# Tuning a minibinder against a diguanylate cyclase

The target is a diguanylate cyclase from Gammaproteobacteria, possibly just one domain of it: MANKESHPLSLAVIDLDHFKQVNDNYGHPAGDLVLQRVVALCQRHIAQVGTLCRWGGEEFVVLLPHMTQQEAYQRMESIRAEIAMHASQPQVTVSIGVVQYQQNESLLHLFNRADQAMYTAKSEGRNKVVGL

The starting design is an 83-residue minibinder: SLSFEEKAELMWQKAKKRGFKVDREKFANAMKLRYAFIQHIAPDFPEEEKLFRALLEVLKLFFGESEEVERAAREIAKEVMNA

Structure prediction before any mutation:
Amino acid sequence: MANKESHPLSLAVIDLDHFKQVNDNYGHPAGDLVLQRVVALCQRHIAQVGTLCRWGGEEFVVLLPHMTQQEAYQRMESIRAEIAMHASQPQVTVSIGVVQYQQNESLLHLFNRADQAMYTAKSEGRNKVVGL
Amino acid sequence: SLSFEEKAELMWQKAKKRGFKVDREKFANAMKLRYAFIQHIAPDFPEEEKLFRALLEVLKLFFGESEEVERAAREIAKEVMNA
């Protein structure tokens, strides 16, 4: 009997590493340019497969329909790597948490799990993707 | 035949008219996330119901839960579907 419960859905939380230091060292106009470049880069990876939302000053949320944990992880790792390697001056990195939707889970709970994974990425050295 | 973005803009205007004043960009981002989530978990819901549920969660986020918030979300979703 075929299982028809749901397709995979994943969510990621992206936060810029040391963004306060960027603003402190280079000024807010430079920080704004960094944010614009990170958004543009994320949009290139996400635009046709998901939804990118800015959630705070330096925090972004990505909803990825039809992606498993592993597929979403690989997409987020590509974003992380490109930011780390080719970010404009000043250079930045991101820490990312990525999780897969569990049946009957609220959006709030899904977000909180991704946020916790992102926090783990920061505590484990930043500039990394953590899947839970 | 309005796009989701056009519907969200109209919802923002109608919410503002009812006294629910939220920054336009924050409202749009919250609606986009909530609606995309509902589209995935409940694809078979009527469009009006999806809009209602998304808008309800957005208004609760900014103004808390109340009968006024629920009534506004329901009325606005219905009005937007008839636009």

The site combines target strand residues (L9, T51 to R54, V61 and L63) with W55 and Y101 in loops and L107 on a helix. The binder lays its second helix across this largely hydrophobic surface.

Every structure and every effect on binding described here comes from computation, not experiment. Each candidate is made from the best design so far, called the parent, and replaces it only if predicted to bind better.

## L61K

The binder's L61, in helix 3, has no steady contact with the target. With lysine there, predicted binding goes up, and L61K is carried forward.

The new side chain only grazes target W55, so the contacts do little to explain the gain.

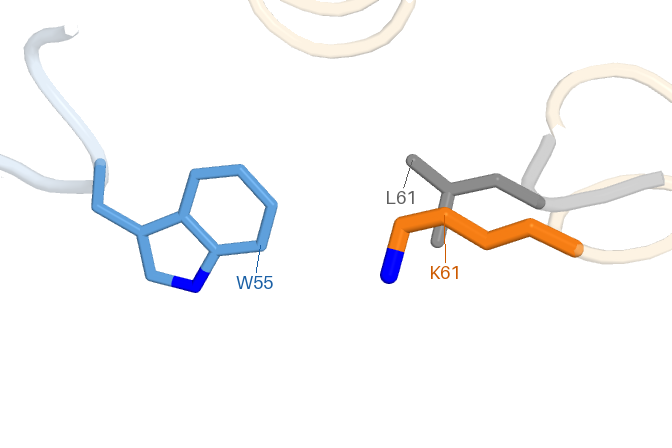
L61K beside target W55, with the old side chain in gray, the new one in orange and the target in blue. Throughout, dashed lines are the polar contacts of just the one model drawn; the text follows the consensus of the predictions, so the two can differ.

## R34N

In helix 2, the binder's R34 rests against target L107. Relative to the parent, R34N is predicted to bind better, and it is kept.

Asparagine touches the same leucine. A short, neutral side chain may be an easier neighbor for it than a long, charged one.

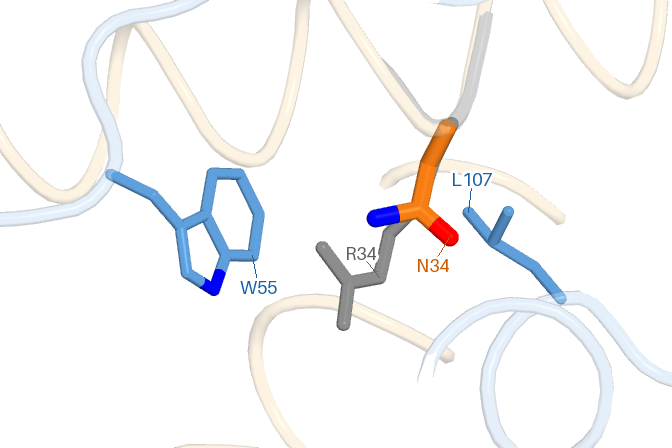
R34N with target W55 and L107.

## N29Q/P46S

Binder N29, in helix 2, hydrogen-bonds to the backbone of target R54, while binder P46 sits in a loop with no lasting target contact. In terms of predicted binding, N29Q/P46S is superior to the parent, and both substitutions stay.

Glutamine keeps the hydrogen bond, and serine gains no contact. The longer amide side chain may reach the backbone more comfortably, but neither substitution can be credited alone.

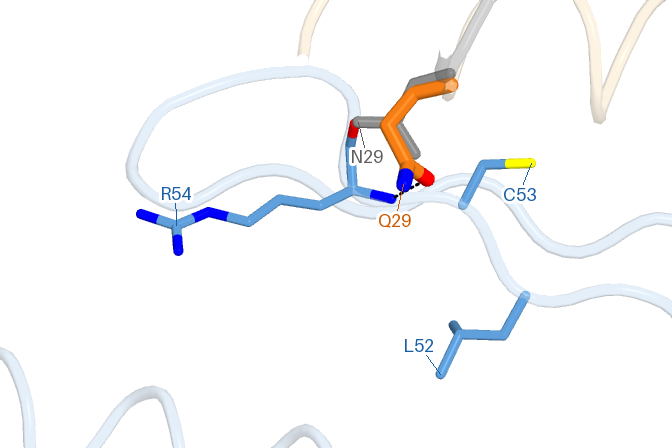
N29Q with target L52, C53 and R54.

## K32P

The binder's K32, in helix 2, lies against target T51 and C53 and hydrogen-bonds to the backbone of target L52. With proline in its place, predicted binding drops sharply.

Only a faint touch on target T51 survives, and binder A36 loses its own contact with that threonine. Proline cannot donate the hydrogen bond and probably distorts the helix too.

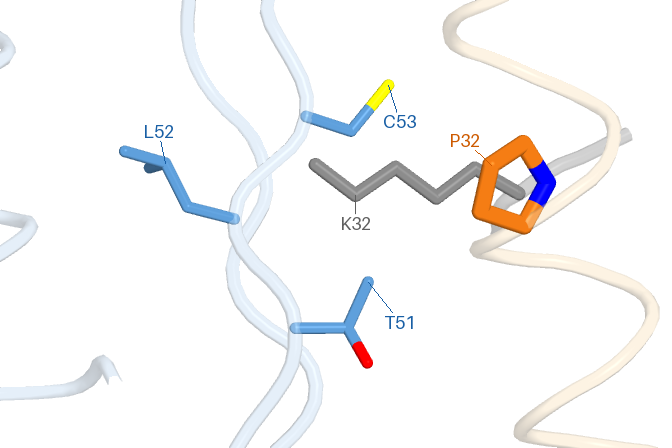
K32P with target T51, L52 and C53.

## F37L

Further along helix 2, binder F37 nestles among target L9, L63, Y101 and L107. Compared with the parent, F37L is expected to bind far worse.

Leucine still meets target L63 and L107 but misses L9 and Y101. Binder E57 picks up target L107, while binder L33 loses it and binder A36 leaves target T51. Hydrophobicity alone seems insufficient here without the ring's breadth.

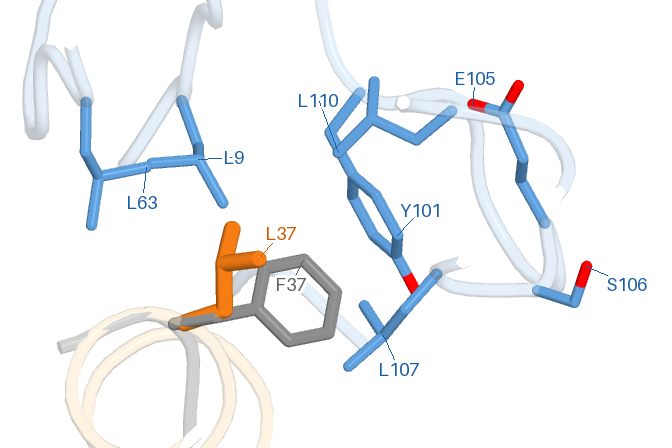
F37L among target residues including L9, L63, Y101 and L107.

## K32Y

This candidate puts tyrosine in place of the lysine that engages target T51, L52 and C53. As a binding partner, it is predicted to be far inferior to the parent.

The ring covers target T51 and C53, but the bond to the L52 backbone disappears. That suggests packing cannot stand in for lysine's well-placed hydrogen bond donor.

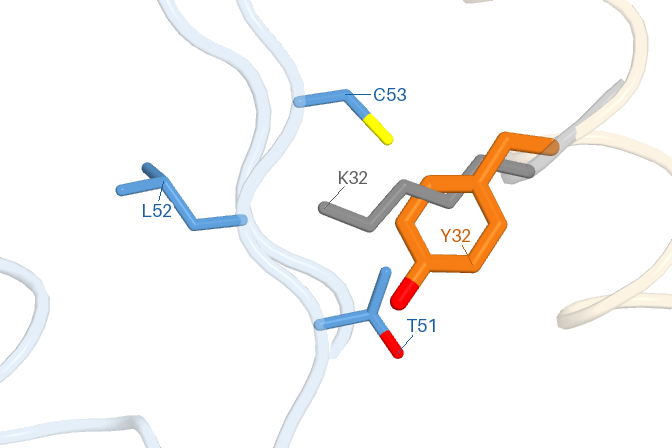
K32Y with target T51, L52 and C53.

## Q29L/A36V

Both positions are in helix 2, where Q29 bonds to the backbone of target R54 and A36 touches target T51. With Q29L/A36V, computed binding falls steeply.

Leucine leans on target C53 and R54 without a hydrogen bond, valine meets target T51 and L63, and binder F37 adds target S106. Meanwhile, binder K32 loses both its bond to target L52 and its contact with C53. The added packing apparently fails to repay the lost bonds, though this candidate cannot separate the two substitutions.

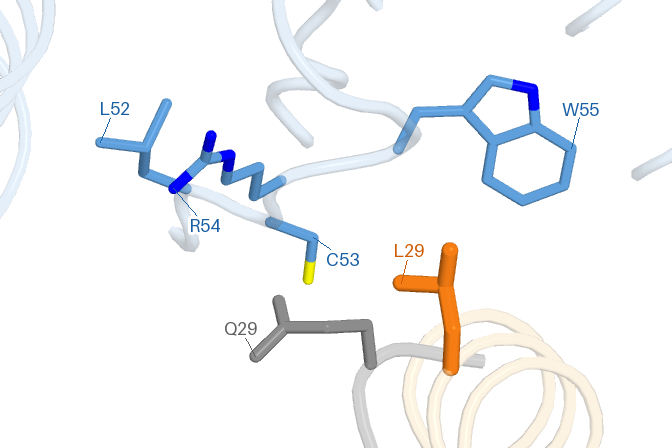
Q29L with target L52, C53, R54 and W55.

## L33A

Binder L33 projects from helix 2 into a cluster of target C53, W55, V61 and L107. Relative to the parent, L33A is predicted to bind far worse.

The candidate has no reliably modelled placement on the target, so its contacts are unknown. Trimming leucine to a methyl group probably leaves a gap in the middle of the interface.

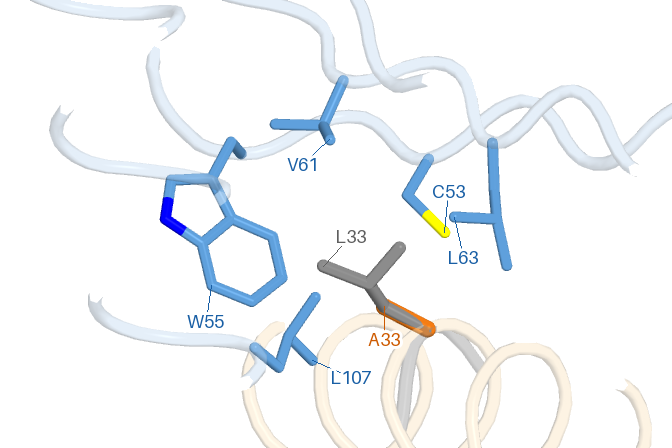
L33A laid onto the parent's pose, with target C53, W55, V61, L63 and L107.

## I41V

The binder's I41, also in helix 2, sits against target Y101. In terms of predicted binding, I41V is on par with the parent, so isoleucine stays.

Valine preserves the contact, suggesting that isoleucine's extra carbon adds little here.

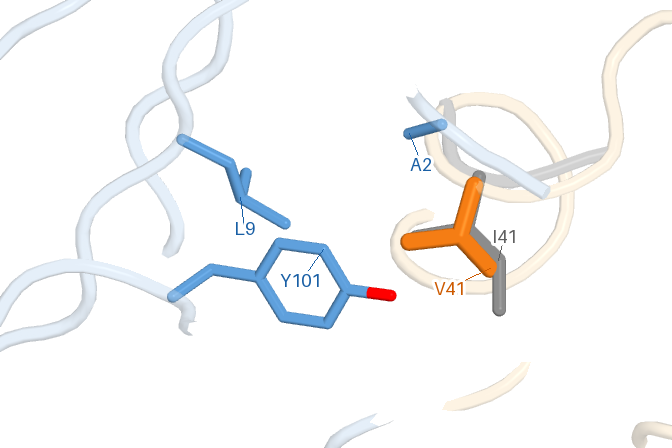
I41V with target A2, L9 and Y101.

## W12Y

W12 belongs to the binder's first helix and makes no consistent contact with the target. With W12Y, predicted binding stays about where it was, and the parent is retained.

Tyrosine does not reach the target either, which fits a neutral exchange of aromatic rings away from the interface.

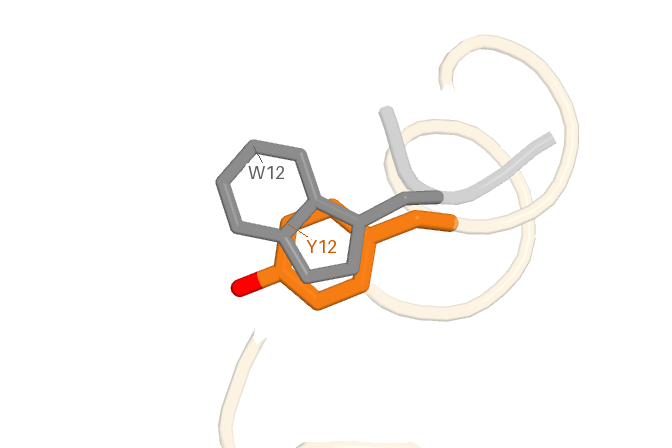
W12Y, with no target residue near enough to draw.

## Q29L

Here the glutamine that bonds to the backbone of target R54 becomes leucine, with binder A36 left alone. Against the parent, this candidate is expected to bind far worse.

Leucine merely brushes target C53 and R54. Q29L is thus enough for a large predicted loss, probably because its side chain cannot hydrogen-bond. The effect of A36V alone remains unknown.

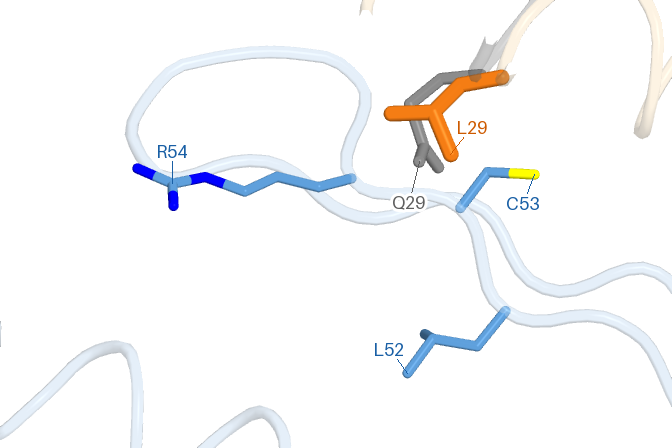
Q29L with target L52, C53 and R54.

## K32E/L33V

Binder K32 engages target T51, L52 and C53, and its neighbor L33 contacts target C53, W55, V61 and L107. In modelled binding, K32E/L33V is far inferior to the parent.

Glutamate retains only target C53, with no backbone bond, and valine retains only target W55. The charge reversal and the shorter hydrophobic side chain could each contribute.

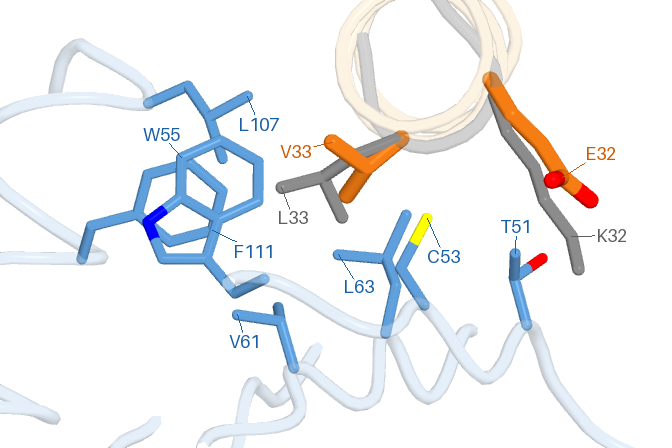
K32E/L33V among target residues including T51, C53, W55, V61 and L107.

## K32A

Alanine now replaces the lysine that lies along target T51 and C53 and bonds to the L52 backbone. Predicted binding goes down by a wide margin.

Just a glancing contact with target C53 remains. Lysine appears to do two jobs, packing with its carbon chain and donating a hydrogen bond from its tip, and alanine is too short for either.

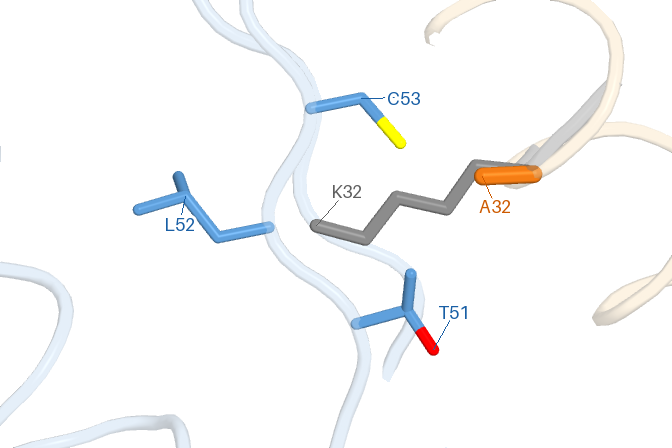
K32A with target T51, L52 and C53.

## A30I/F37M

In helix 2, binder A30 touches target W55, and binder F37 spans target L9, L63, Y101 and L107. Relative to the parent, A30I/F37M is predicted to bind far worse.

Isoleucine stays on target W55, but methionine reaches only target L63 and L107. Binder Q29 and L33 gain target C53 and L63, respectively, while binder A36 loses target T51. The missing ring is a plausible cause, though the pair does not isolate it.

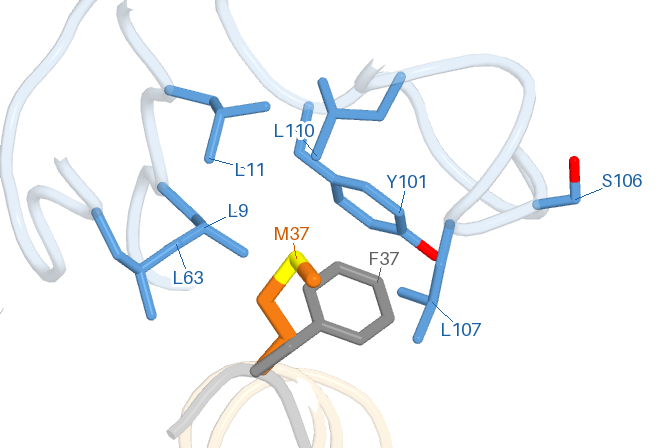
F37M among target residues including L9, L63, Y101 and L107.

## Q29E/F37I

This candidate changes both the glutamine bonded to target R54 and the phenylalanine set among target L9, L63, Y101 and L107. For binding the target, it is computed to be far inferior to the parent.

Glutamate keeps the backbone bond, while isoleucine trades target L9 and Y101 for F111. Binder L33 shifts from target L107 to F111, binder H40 and E57 gain target H66 and L107, respectively, and binder K32 and A36 lose target T51. The helix may be settling differently without the ring, although the new charge could also matter.

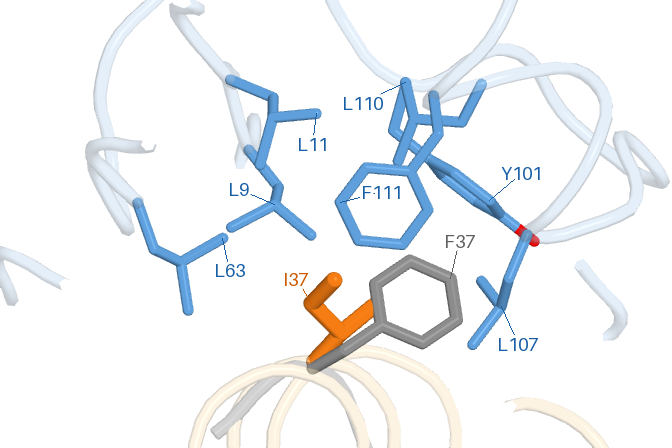
F37I among target residues including L9, L63, Y101, L107 and F111.

## F37V

Small, branched valine replaces the ring that bridges target L9, L63, Y101 and L107. With F37V, predicted binding falls a long way.

Valine holds only target L63 and L107. Binder I38 and E57 move into contact with target L107 as binder L33 loses it, and binder A36 parts from target T51. These shifts seem unable to compensate for an underfilled pocket.

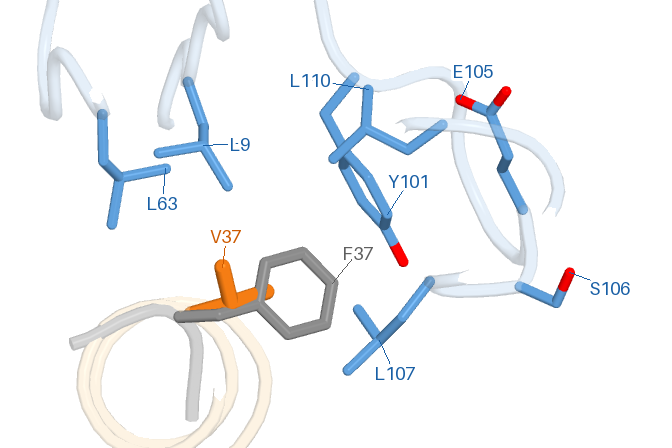
F37V among target residues including L9, L63, Y101 and L107.

## F37M

Methionine replaces the same ring amid target L9, L63, Y101 and L107, this time with binder A30 unchanged. Compared with the parent, F37M is expected to bind far worse.

The contacts change as they do with valine, except that binder I41 also reaches target L9. F37M therefore needs no help from A30I to produce a large predicted loss. Even a long, flexible side chain seems a poor substitute for a broad, flat one.

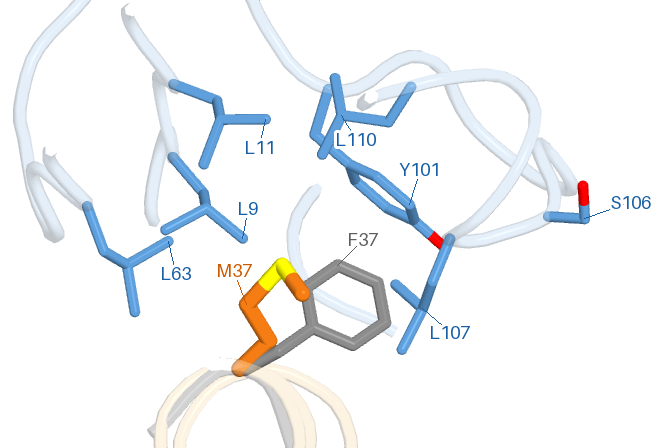
F37M with nearby target residues, including L9, L63, Y101 and L107.

## The final design: N29Q/R34N/P46S/L61K

The best design combines the substitutions of the first three candidates. It has a confidently modelled interface and is predicted to bind far better than the start.

Its sequence is: SLSFEEKAELMWQKAKKRGFKVDREKFAQAMKLNYAFIQHIAPDFSEEEKLFRALLEVLKKFFGESEEVERAAREIAKEVMNA

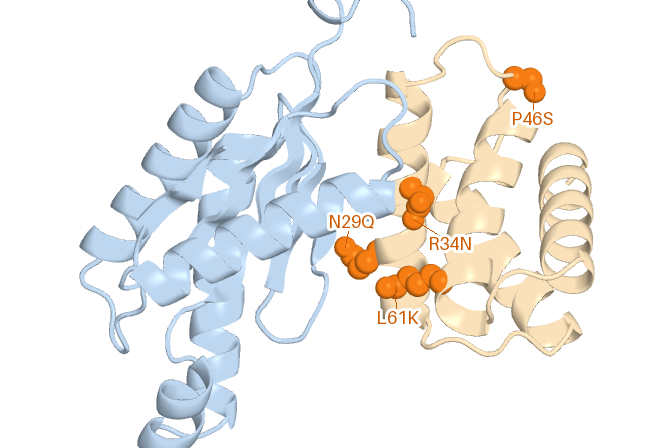
The final complex, with the target in pale blue, the binder in pale orange and the side chains that differ from the start as orange spheres.

## What this target wants

The predictions favor a helix that pairs backbone hydrogen bonds with closely fitted hydrophobic packing. On the polar side, they favor glutamine at binder position 29, reaching target R54, and lysine at 32, reaching target L52. For packing, they favor leucine at binder position 33 and phenylalanine at 37, the only residue tried there that touches both target L9 and Y101.

Around that core, binder position 34 does better with asparagine than arginine, 61 does better with lysine than leucine, and 41 accepts isoleucine or valine. Binder A30, A36 and H40 touch target W55, T51 and P65, respectively, but none is tested alone.

The changes to avoid, by these predictions, are giving up either backbone hydrogen bond, shrinking binder L33, and replacing the ring of binder F37 with a nonaromatic hydrophobic side chain, even when new contacts appear elsewhere.